Biochemist: The target is the bacterial UPF0235 protein A2W34_04650: MGRLRLHVTPGAREEGIAGWRGESLRLKVRERPQKGRANEAVIRLLARRLGIPRASIGIVHGAGSRDKLVEVEGFSDEELRSGLGPAAH

The starting nanobody, numbered sequentially rather than by an antibody scheme, is: QVQLQESGGGLVQAGGSLRLSCAASGSVSRIYVVGWYRQAPGKQRELLASIFESGLTKYADSVKDRFTISRDNAKNTVYLQINSLKPEDTAVYYCNSNFAVEDDDEGSYWGQGTQVTVSS

Predicted complex (target, then binder):
């Protein structure tokens, strides 16, 4: 099970993955930082980008914080870095 | 709206090879990951291989020595090379993208697939 550190910007005009900064992946979601709404958007965004069910992703720390730690079933840390990294050309 | 179309299946003798194609068409949204799946009669659909926009590939243990997933970005096509085929590989083969995983239990975005039949 891989671990992924996130820095989440809620209430953004555009949703998406904004890239890696050190060991943290920066995410933007449109949802406000209300209980659970931004977190659901984070999980949905990651599940789509990794091609896995939302149930495979859990926020294990920082549910009420912009800085979160998630665990992802079926991926190593290295695979998360690569799978969520920039496009290969 | 993106459509993924499978092709390249057929009847092949055991030990043979096929190259399956998954062509993207329509209003092409960005596709972050493509997976190849198969389903034999009476069995659950299984994920065989995935290829990510970043170039990362992942394989099921059952096929990692015999199957290779690749992508031609100029043609918007993902391939699955399937070698050393066995009768047990007989199935309908499907490709699918990141948006279909949310609905996977119910097959809402699965097409007809391409039949692979391996004779002994």
């Amino acid at each position: 099970m891989g671990r992924l550190r996130l820095h989440v910007t809620p209430g953004a005009r555009e949703e998406g993955i904004a890239g890696w900064r050190g060991e943290s992946l920066r995410l933007k979601v449109r949802e406000r930082p209300q209980k659970g709404r931004a977190n659901e958007a984070v999980i949905r965004l990651l599940a789509r980008r990794l091609g896995i069910p939302r149930a495979s992703i859990g926020i294990v720390h920082g549910a009420g914080s912009r800085d979160k730690l998630v665990e992802v079933e079926g991926f190593s840390d290295e695979e998360l870095r690569s799978g969520l990294g920039p496009a290969a050309h | 709206q993106v459509q993924l179309q499978e092709s390249g299946g057929g009847l092949v003798q055991a030990g043979g090879s096929l190259r399956l194609s998954c062509a993207a068409s329509g209003s092409v949204s960005r596709i972050y990951v493509v997976g190849w799946y198969r389903q034999a009669p009476g069995k659950q659909r299984e994920l065989l291989a995935s290829i990510f926009e970043s170039g990362l590939t992942k394989y099921a243990d059952s096929v990692k020595d015999r199957f290779t997933i690749s992508r031609d970005n100029a043609k918007n096509t993902v391939y699955l090379q399937i070698n050393s085929l066995k009768p047990e590989d007989t199935a309908v083969y499907y490709c699918n993208s990141n948006f279909a995983v949310e609905d996977d239990d119910e097959g809402s975005y699965w097409g007809q697939g391409t039949q692979v039949t391996v004779s002994s």

Structural biologist: The structures are computed, not measured, so every effect on binding is a prediction.

Biochemist: Could p.Tyr32Ile, p.Phe52Met, p.Leu56Gly and p.Lys58Tyr together give the binder a tighter hold?

Structural biologist: No, a far looser predicted hold, with no reliable pose. In the parent, CDR1's Tyr32 hydrogen-bonds to the target's Arg49. In CDR2, Phe52 rests on the target's Leu50 and Phe75, Leu56 on its Glu79 and Ser82, and Lys58 forms a salt bridge with that glutamate. Any of these substitutions could be responsible.

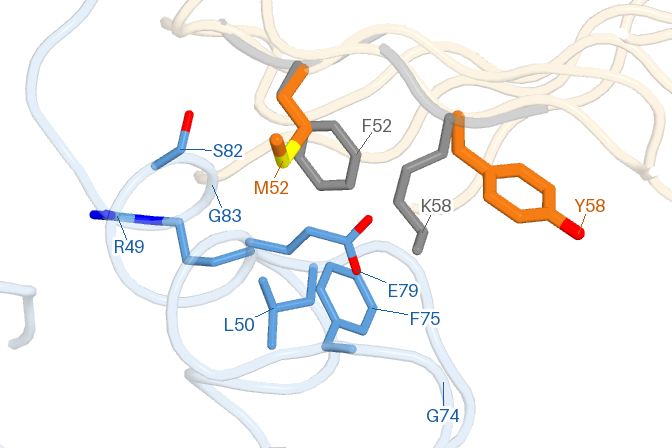
Substitutions p.Phe52Met and p.Lys58Tyr overlaid on the parent's pose, with old side chains gray, new ones orange, and target residues including Leu50, Phe75 and Glu79 blue. Only one of the repeated predictions is pictured each time, with dashes for its possible hydrogen bonds; only those that persist from model to model count as bonds in the text.

Biochemist: Would p.Phe52Leu, p.Gly55His, p.Lys58Thr and p.Glu102Gln help or hurt?

Structural biologist: Hurt, badly, in the prediction, and the mutant cannot be placed with confidence. The binder's Gly55 and Glu102 only graze the target, so I suspect the lost ring at 52 or the lost charge at 58.

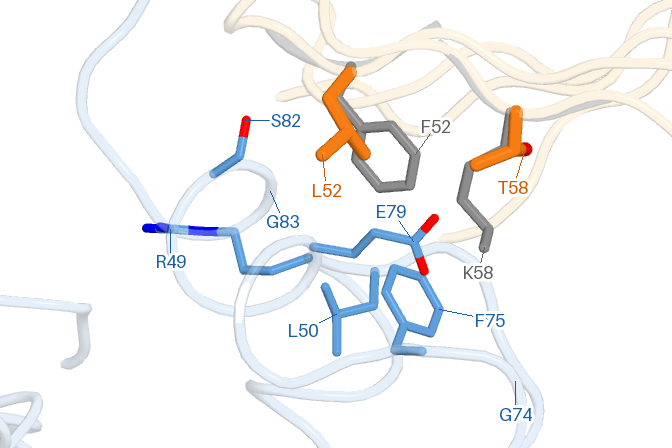
Substitutions p.Phe52Leu and p.Lys58Thr overlaid on the parent's pose, near target Leu50, Phe75 and Glu79.

Biochemist: Will the target be bound less tightly after p.Leu56Phe?

Structural biologist: No, much more tightly, the model predicts. The ring keeps leucine's contacts with the target's helical Glu79 and Ser82 and reaches Gly83, while the binder's Ser54 settles against the target's Gly85. Glycine leaves backbone exposed, which a flat ring probably covers well. This becomes the parent.

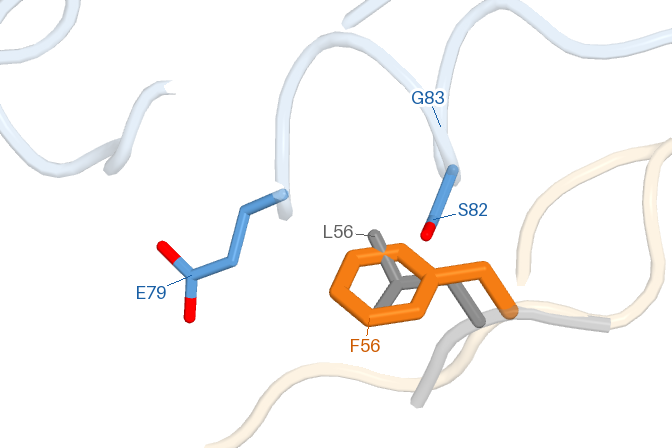
Substitution p.Leu56Phe beside target Glu79, Ser82 and Gly83.

Biochemist: What does p.Asp103Leu, in CDR3, do to binding?

Structural biologist: Nothing notable; predicted binding holds steady. The aspartate lies near the like-charged Glu15 of the target, whereas the leucine's backbone hydrogen-bonds to the target's Arg48. That looks favorable but brings no clear gain, so the parent stays.

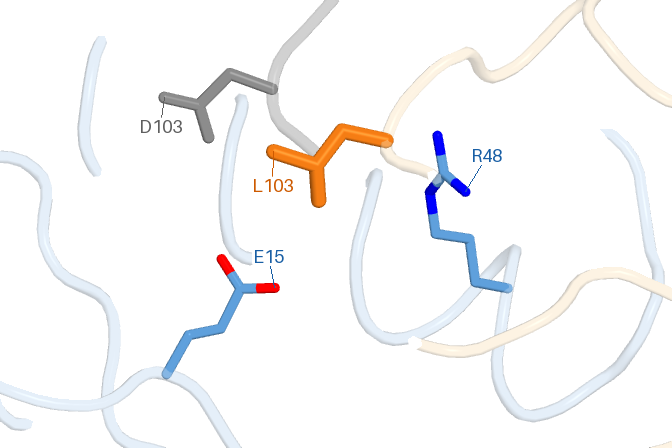
Substitution p.Asp103Leu with target Glu15 and Arg48, the parent overlaid on the new pose.

Biochemist: Are p.Phe99His, p.Glu106Asp, p.Gly107Tyr and p.Ser108Ile likely to make the binder stickier?

Structural biologist: Yes, likely stickier, by the model. These CDR3 positions previously offer only a glancing touch from Glu106 to the target's Arg48. That goes, but the binder's Tyr107 and Tyr32 now lie against this arginine and His99 brushes it. Aromatic rings suit arginine's flat guanidinium group, though no one substitution can be credited. All four carry forward.

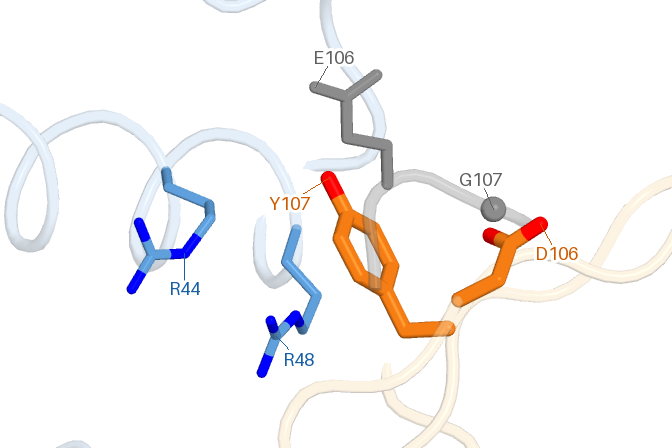
Substitutions p.Glu106Asp and p.Gly107Tyr near target Arg44 and Arg48, the parent overlaid on the new pose.

Biochemist: Is binding gained or reduced with p.His99Ile?

Structural biologist: Gained, in the prediction, and we keep it. Histidine skims the target's Arg48 and isoleucine makes no lasting contact, so the effect seems indirect, perhaps through loop shape. The binder's Asp105 and Asp106 gain salt bridges to the target's Arg30 and Arg48 respectively, and the binder's own Arg30 no longer crowds the target's Arg49. That apparently outweighs Asp106 approaching the target's Glu15, Tyr32 leaving Arg48, and the binder's Glu53 losing a salt bridge to Arg49.

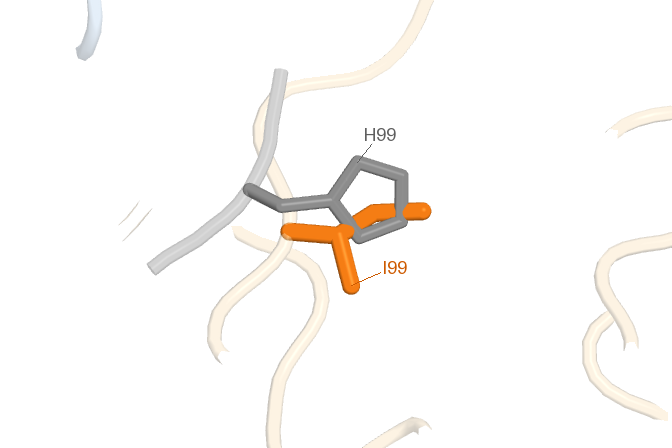
Substitution p.His99Ile, with no target residue near enough to draw.

Biochemist: Could p.Phe52Trp, p.Asp103Gly, p.Asp104Glu and p.Asp105Gly tighten the hold?

Structural biologist: Yes, a tighter hold is predicted. Tryptophan retains phenylalanine's packing against the target's Leu50, Phe75 and Gly83, and adds a hydrogen bond to the Arg49 backbone, something an indole NH allows. The binder's Asn98 also bonds to Arg49. Positions 103 to 105 make no stable contact, giving up the bridge to the target's Arg30. Trp52 is a plausible contributor, but the four arrive together and form the new parent.

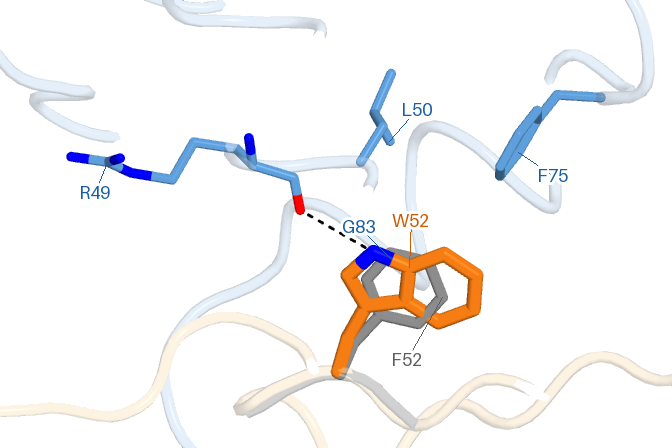
Substitution p.Phe52Trp among target Arg49, Leu50, Phe75 and Gly83.

Biochemist: Would the reversions p.Trp52Phe, p.Phe56Leu, p.Tyr107Gly and p.Ile108Ser help or hurt?

Structural biologist: Hurt, by a large predicted margin. Position 52 loses its hydrogen bond, and 56 touches only the target's Glu79. In this parent Ile108, rather than Tyr107, leans on the target's Arg48, and serine does not. The binder's Glu53 also releases the target's Ala87 and Ala88. New hydrogen bonds from the binder's Ser54 and Asn98 apparently cannot compensate.

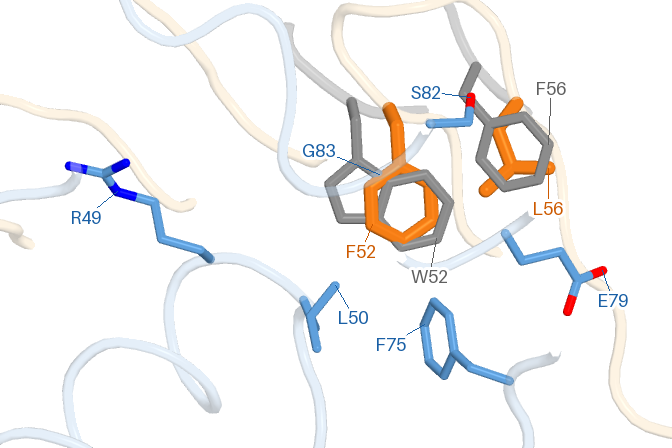
Substitutions p.Trp52Phe and p.Phe56Leu near target Arg49, Leu50, Glu79 and Gly83.

Biochemist: Will the target be bound less tightly after p.Tyr32Gly, p.Val33Ile, p.Phe56Met and p.Asp106Phe?

Structural biologist: Yes, far less tightly in the model, with no trustworthy pose. The mutant removes the Tyr32 ring from the target's Arg49, the Phe56 ring from its helix, and the Asp106 charge that now pairs with both Arg48 and Arg49. The binder's Val33 makes only slight contact. I cannot apportion the damage.

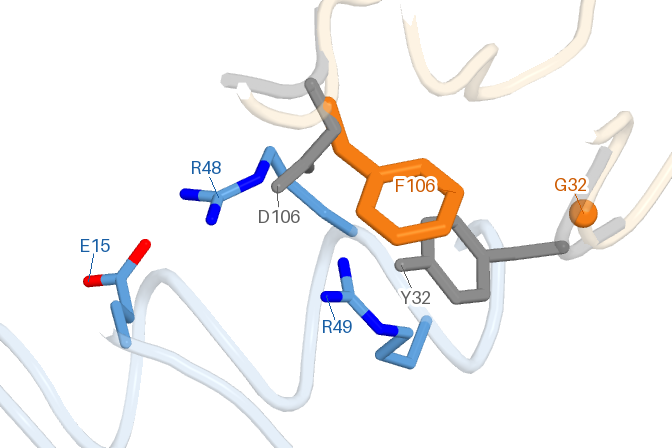
Substitutions p.Asp106Phe and p.Tyr32Gly overlaid on the parent's pose, near target Glu15, Arg48 and Arg49.

Biochemist: What do p.Trp52Phe, p.Phe56Leu, p.Gly105Pro and p.Ile108Asn do to binding?

Structural biologist: They greatly weaken predicted binding. The binder's Asn108 still meets the target's Arg48, and Pro105 just brushes its Glu15. However, 52 and Asn98 lose their hydrogen bonds to the target's Arg49, and 56 no longer reaches Gly83. Extra contacts between the binder's Asp106 and the arginines do not seem to offset this.

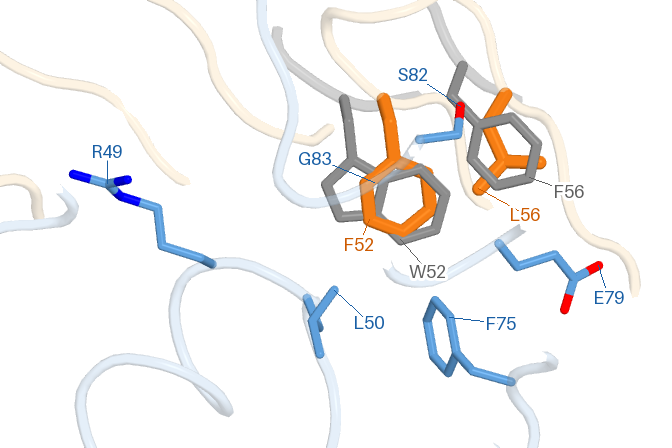
Substitutions p.Trp52Phe and p.Phe56Leu with target Arg49, Phe75, Ser82 and Gly83.

Biochemist: Are p.Val33Tyr, p.Trp52Thr, p.Phe56Asn and p.Lys58Phe likely to make the binder stickier?

Structural biologist: No, likely far less sticky, and the model finds no convincing pose. Small polar residues replace both CDR2 rings. Phenylalanine cannot reproduce Lys58's salt bridge to the target's Glu79 or its hydrogen bond to the Gly74 backbone. Tyrosine might also crowd the target's Arg48 to Gly51, which valine only skims.

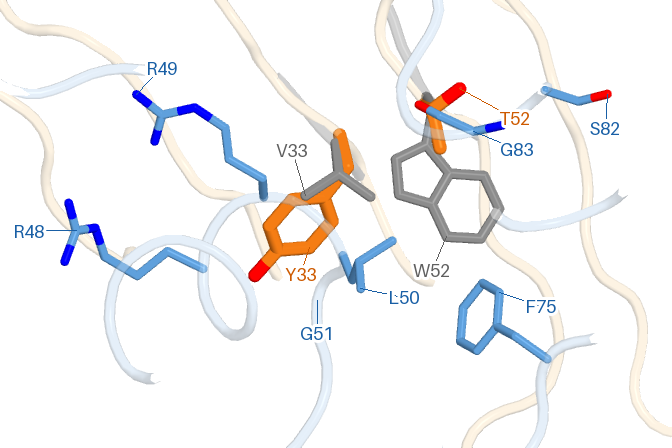
Substitutions p.Val33Tyr and p.Trp52Thr overlaid on the parent's pose, near target Arg48 to Gly51 and Phe75.

Biochemist: Is binding gained or reduced with p.Phe56Leu alone?

Structural biologist: Reduced, as modelled. Leucine keeps the target's Glu79 and Ser82 but misses Gly83. The binder's Ser54 gains a hydrogen bond to Ser82 while leaving the target's Gly85, and Glu53 loses its backbone pairing with the target's Ala88. The ring seems to help seat its CDR2 neighbors too.

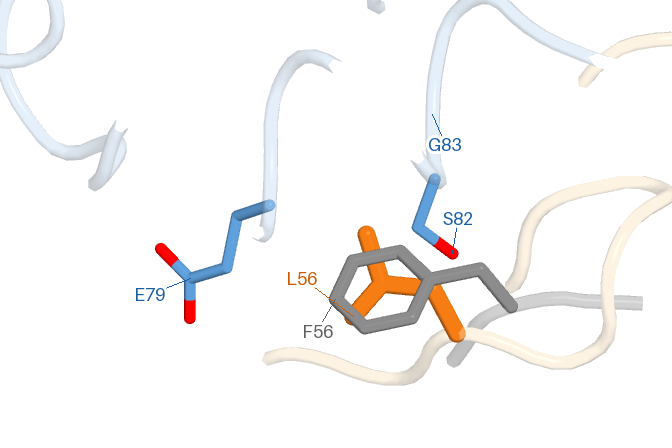
Substitution p.Phe56Leu beside target Glu79, Ser82 and Gly83.

Biochemist: Could p.Phe56His give a tighter hold?

Structural biologist: No, a looser one is expected. Of phenylalanine's target partners, histidine keeps only Ser82, and the binder's Ser54 again leaves the target's Gly85. Taken with leucine, this suggests the site wants a broad, nonpolar face, not simply any ring or any hydrophobic group.

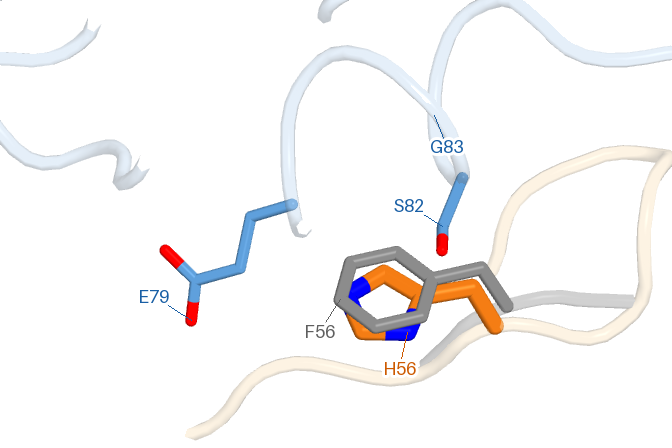
Substitution p.Phe56His beside target Glu79, Ser82 and Gly83.

Biochemist: Would p.Tyr32Trp help or hurt the interaction?

Structural biologist: Hurt, the prediction says. Tryptophan lies against the target's Arg49 as tyrosine does, but the binder's Asn98 switches its hydrogen bond from Arg49 to the Arg48 backbone, and Asp106 loses its bridge to Arg48. The bulkier ring may disturb how CDR3 meets the arginines.

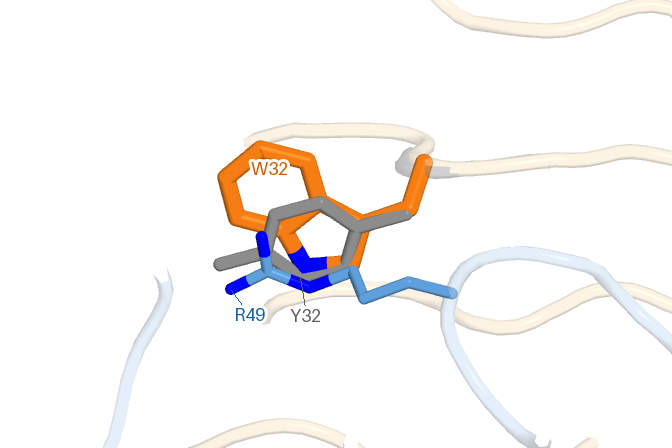
Substitution p.Tyr32Trp against target Arg49.

Biochemist: Will the target be bound less tightly after p.Tyr32Gln?

Structural biologist: Yes, much less tightly, by prediction. Glutamine also touches the target's Arg49, and the same links from the binder's Asn98 and Asp106 disappear, this time with no replacement hydrogen bond. Since tryptophan costs less, I infer that a ring helps here and that tyrosine's size fits better.

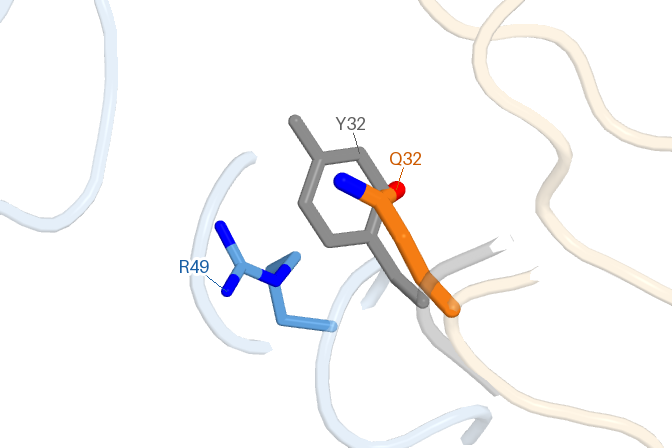
Substitution p.Tyr32Gln against target Arg49.

Biochemist: What does p.Asp106Gln do to binding?

Structural biologist: It sharply weakens computed binding. Salt bridges to the target's Arg48 and Arg49 give way to a hydrogen bond with Arg49, and the binder's Asn98 shifts to the Arg48 backbone. Charge pairing with the arginines appears to be worth much more than escaping repulsion from the target's Glu15.

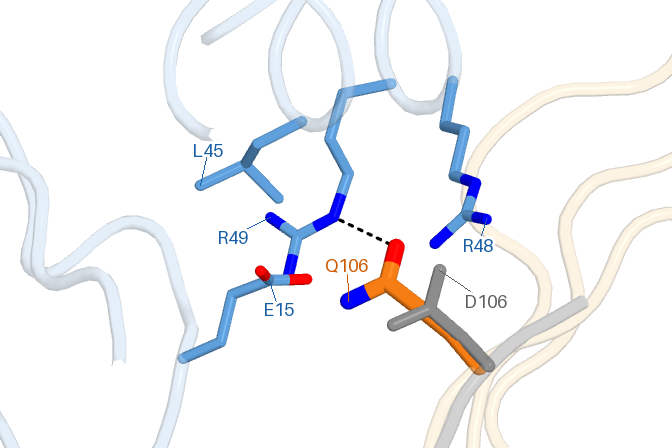
Substitution p.Asp106Gln near target Glu15, Leu45, Arg48 and Arg49.

Biochemist: Are p.Val28Ile, p.Phe56Leu, p.Val101Ala and p.Ile108Asp likely to make the binder stickier?

Structural biologist: No, likely much less sticky in the model. Binder positions 28 and 101 have no persistent contact before or after, and Asp108 sits against the target's Arg48, like isoleucine, without forming a salt bridge. Leu56 again misses the target's Gly83, but the contacts do not explain why the drop exceeds that for p.Phe56Leu alone.

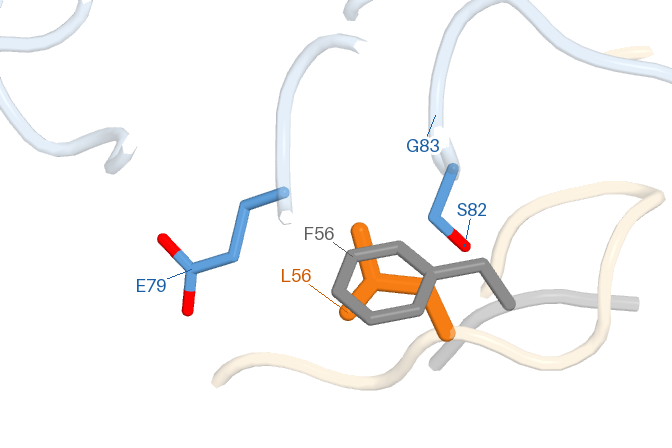
Substitution p.Phe56Leu with target Glu79, Ser82 and Gly83.

Biochemist: Is binding gained or reduced with p.Trp52Phe, p.Phe56Leu, p.Ala100Lys and p.Ile108Thr?

Structural biologist: Reduced, in the prediction. The binder loses the hydrogen bond from 52 to the target's Arg49 and the reach of 56 to Gly83. Thr108 only grazes the target's Arg48, and position 100 stays out of steady contact. Yet the decline is of the same order as for p.Phe56Leu alone, so tryptophan's own contribution remains uncertain.

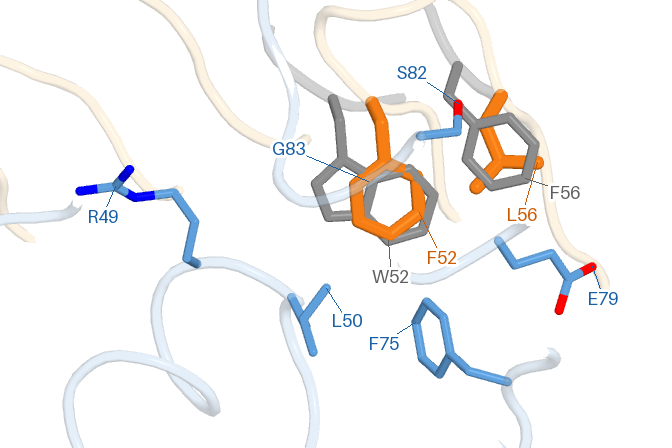
Substitutions p.Trp52Phe and p.Phe56Leu near target Arg49, Leu50, Phe75 and Gly83.

Biochemist: Could p.Glu53Gly, p.Ser54Gly, p.Phe56Ser and p.Asp106Glu give a tighter hold?

Structural biologist: No, a far looser modelled hold, without a dependable pose. The parent's Glu53, Ser54 and Phe56 follow the target from Glu79 to Ala88. Trimming them removes packing surface, and the glycines may make CDR2 floppier. Glu106 keeps the charge with a longer reach, but its effect cannot be separated.

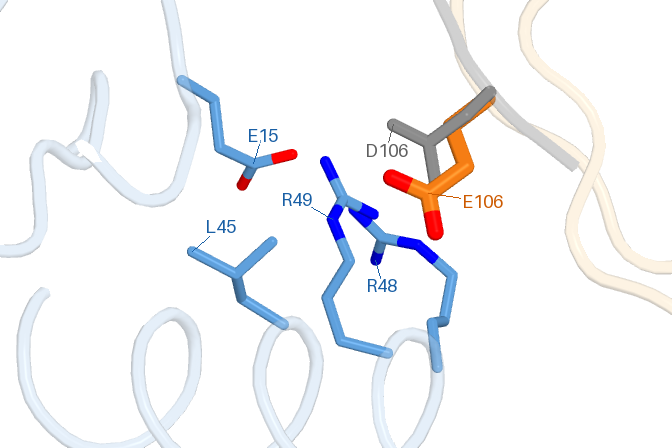
Substitution p.Asp106Glu overlaid on the parent's pose, near target Glu15, Leu45, Arg48 and Arg49.

Biochemist: Which design comes out best overall?

Structural biologist: The parent that arises with p.Phe52Trp and its companions. It has a confidently modelled interface and is predicted to bind far better than the start. It carries p.Phe52Trp, p.Leu56Phe, p.Phe99Ile, p.Asp103Gly, p.Asp104Glu, p.Asp105Gly, p.Glu106Asp, p.Gly107Tyr and p.Ser108Ile.

Its sequence is: QVQLQESGGGLVQAGGSLRLSCAASGSVSRIYVVGWYRQAPGKQRELLASIWESGFTKYADSVKDRFTISRDNAKNTVYLQINSLKPEDTAVYYCNSNIAVEGEGDYIYWGQGTQVTVSS

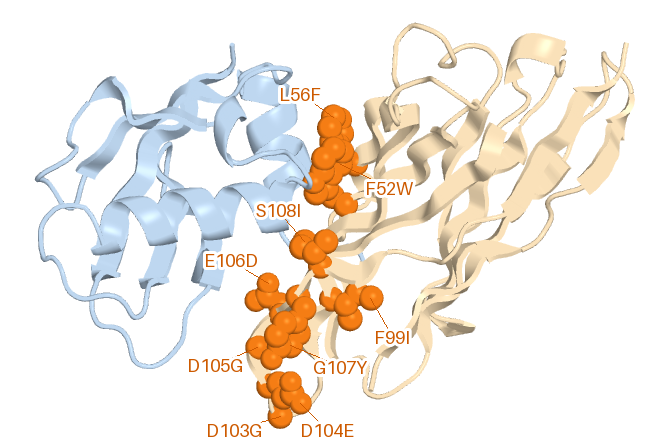
The whole final complex, with the target pale blue, the binder pale orange, and side chains that differ from the start as orange spheres.

Biochemist: So what does this target want from a binder?

Structural biologist: The predictions favor covering two neighboring patches. On the first, CDR2 supplies phenylalanine at 56 over the target's Glu79, Ser82 and Gly83, and a large aromatic, possibly best tryptophan, at 52 over Leu50 and Phe75. The binder's Lys58 pairs with Glu79, while Glu53 and Ser54 follow the adjoining target loop, though none of these is varied alone.

On the second, the target's Arg48 and Arg49, they favor tyrosine at binder position 32 and negatively charged aspartate at 106, supported by Asn98 and Ile108. Isoleucine at 99 outdoes histidine, apparently indirectly.

They disfavor a smaller or more polar residue at 56, tryptophan or glutamine at 32, neutralizing 106, and replacing several of these contact residues at once.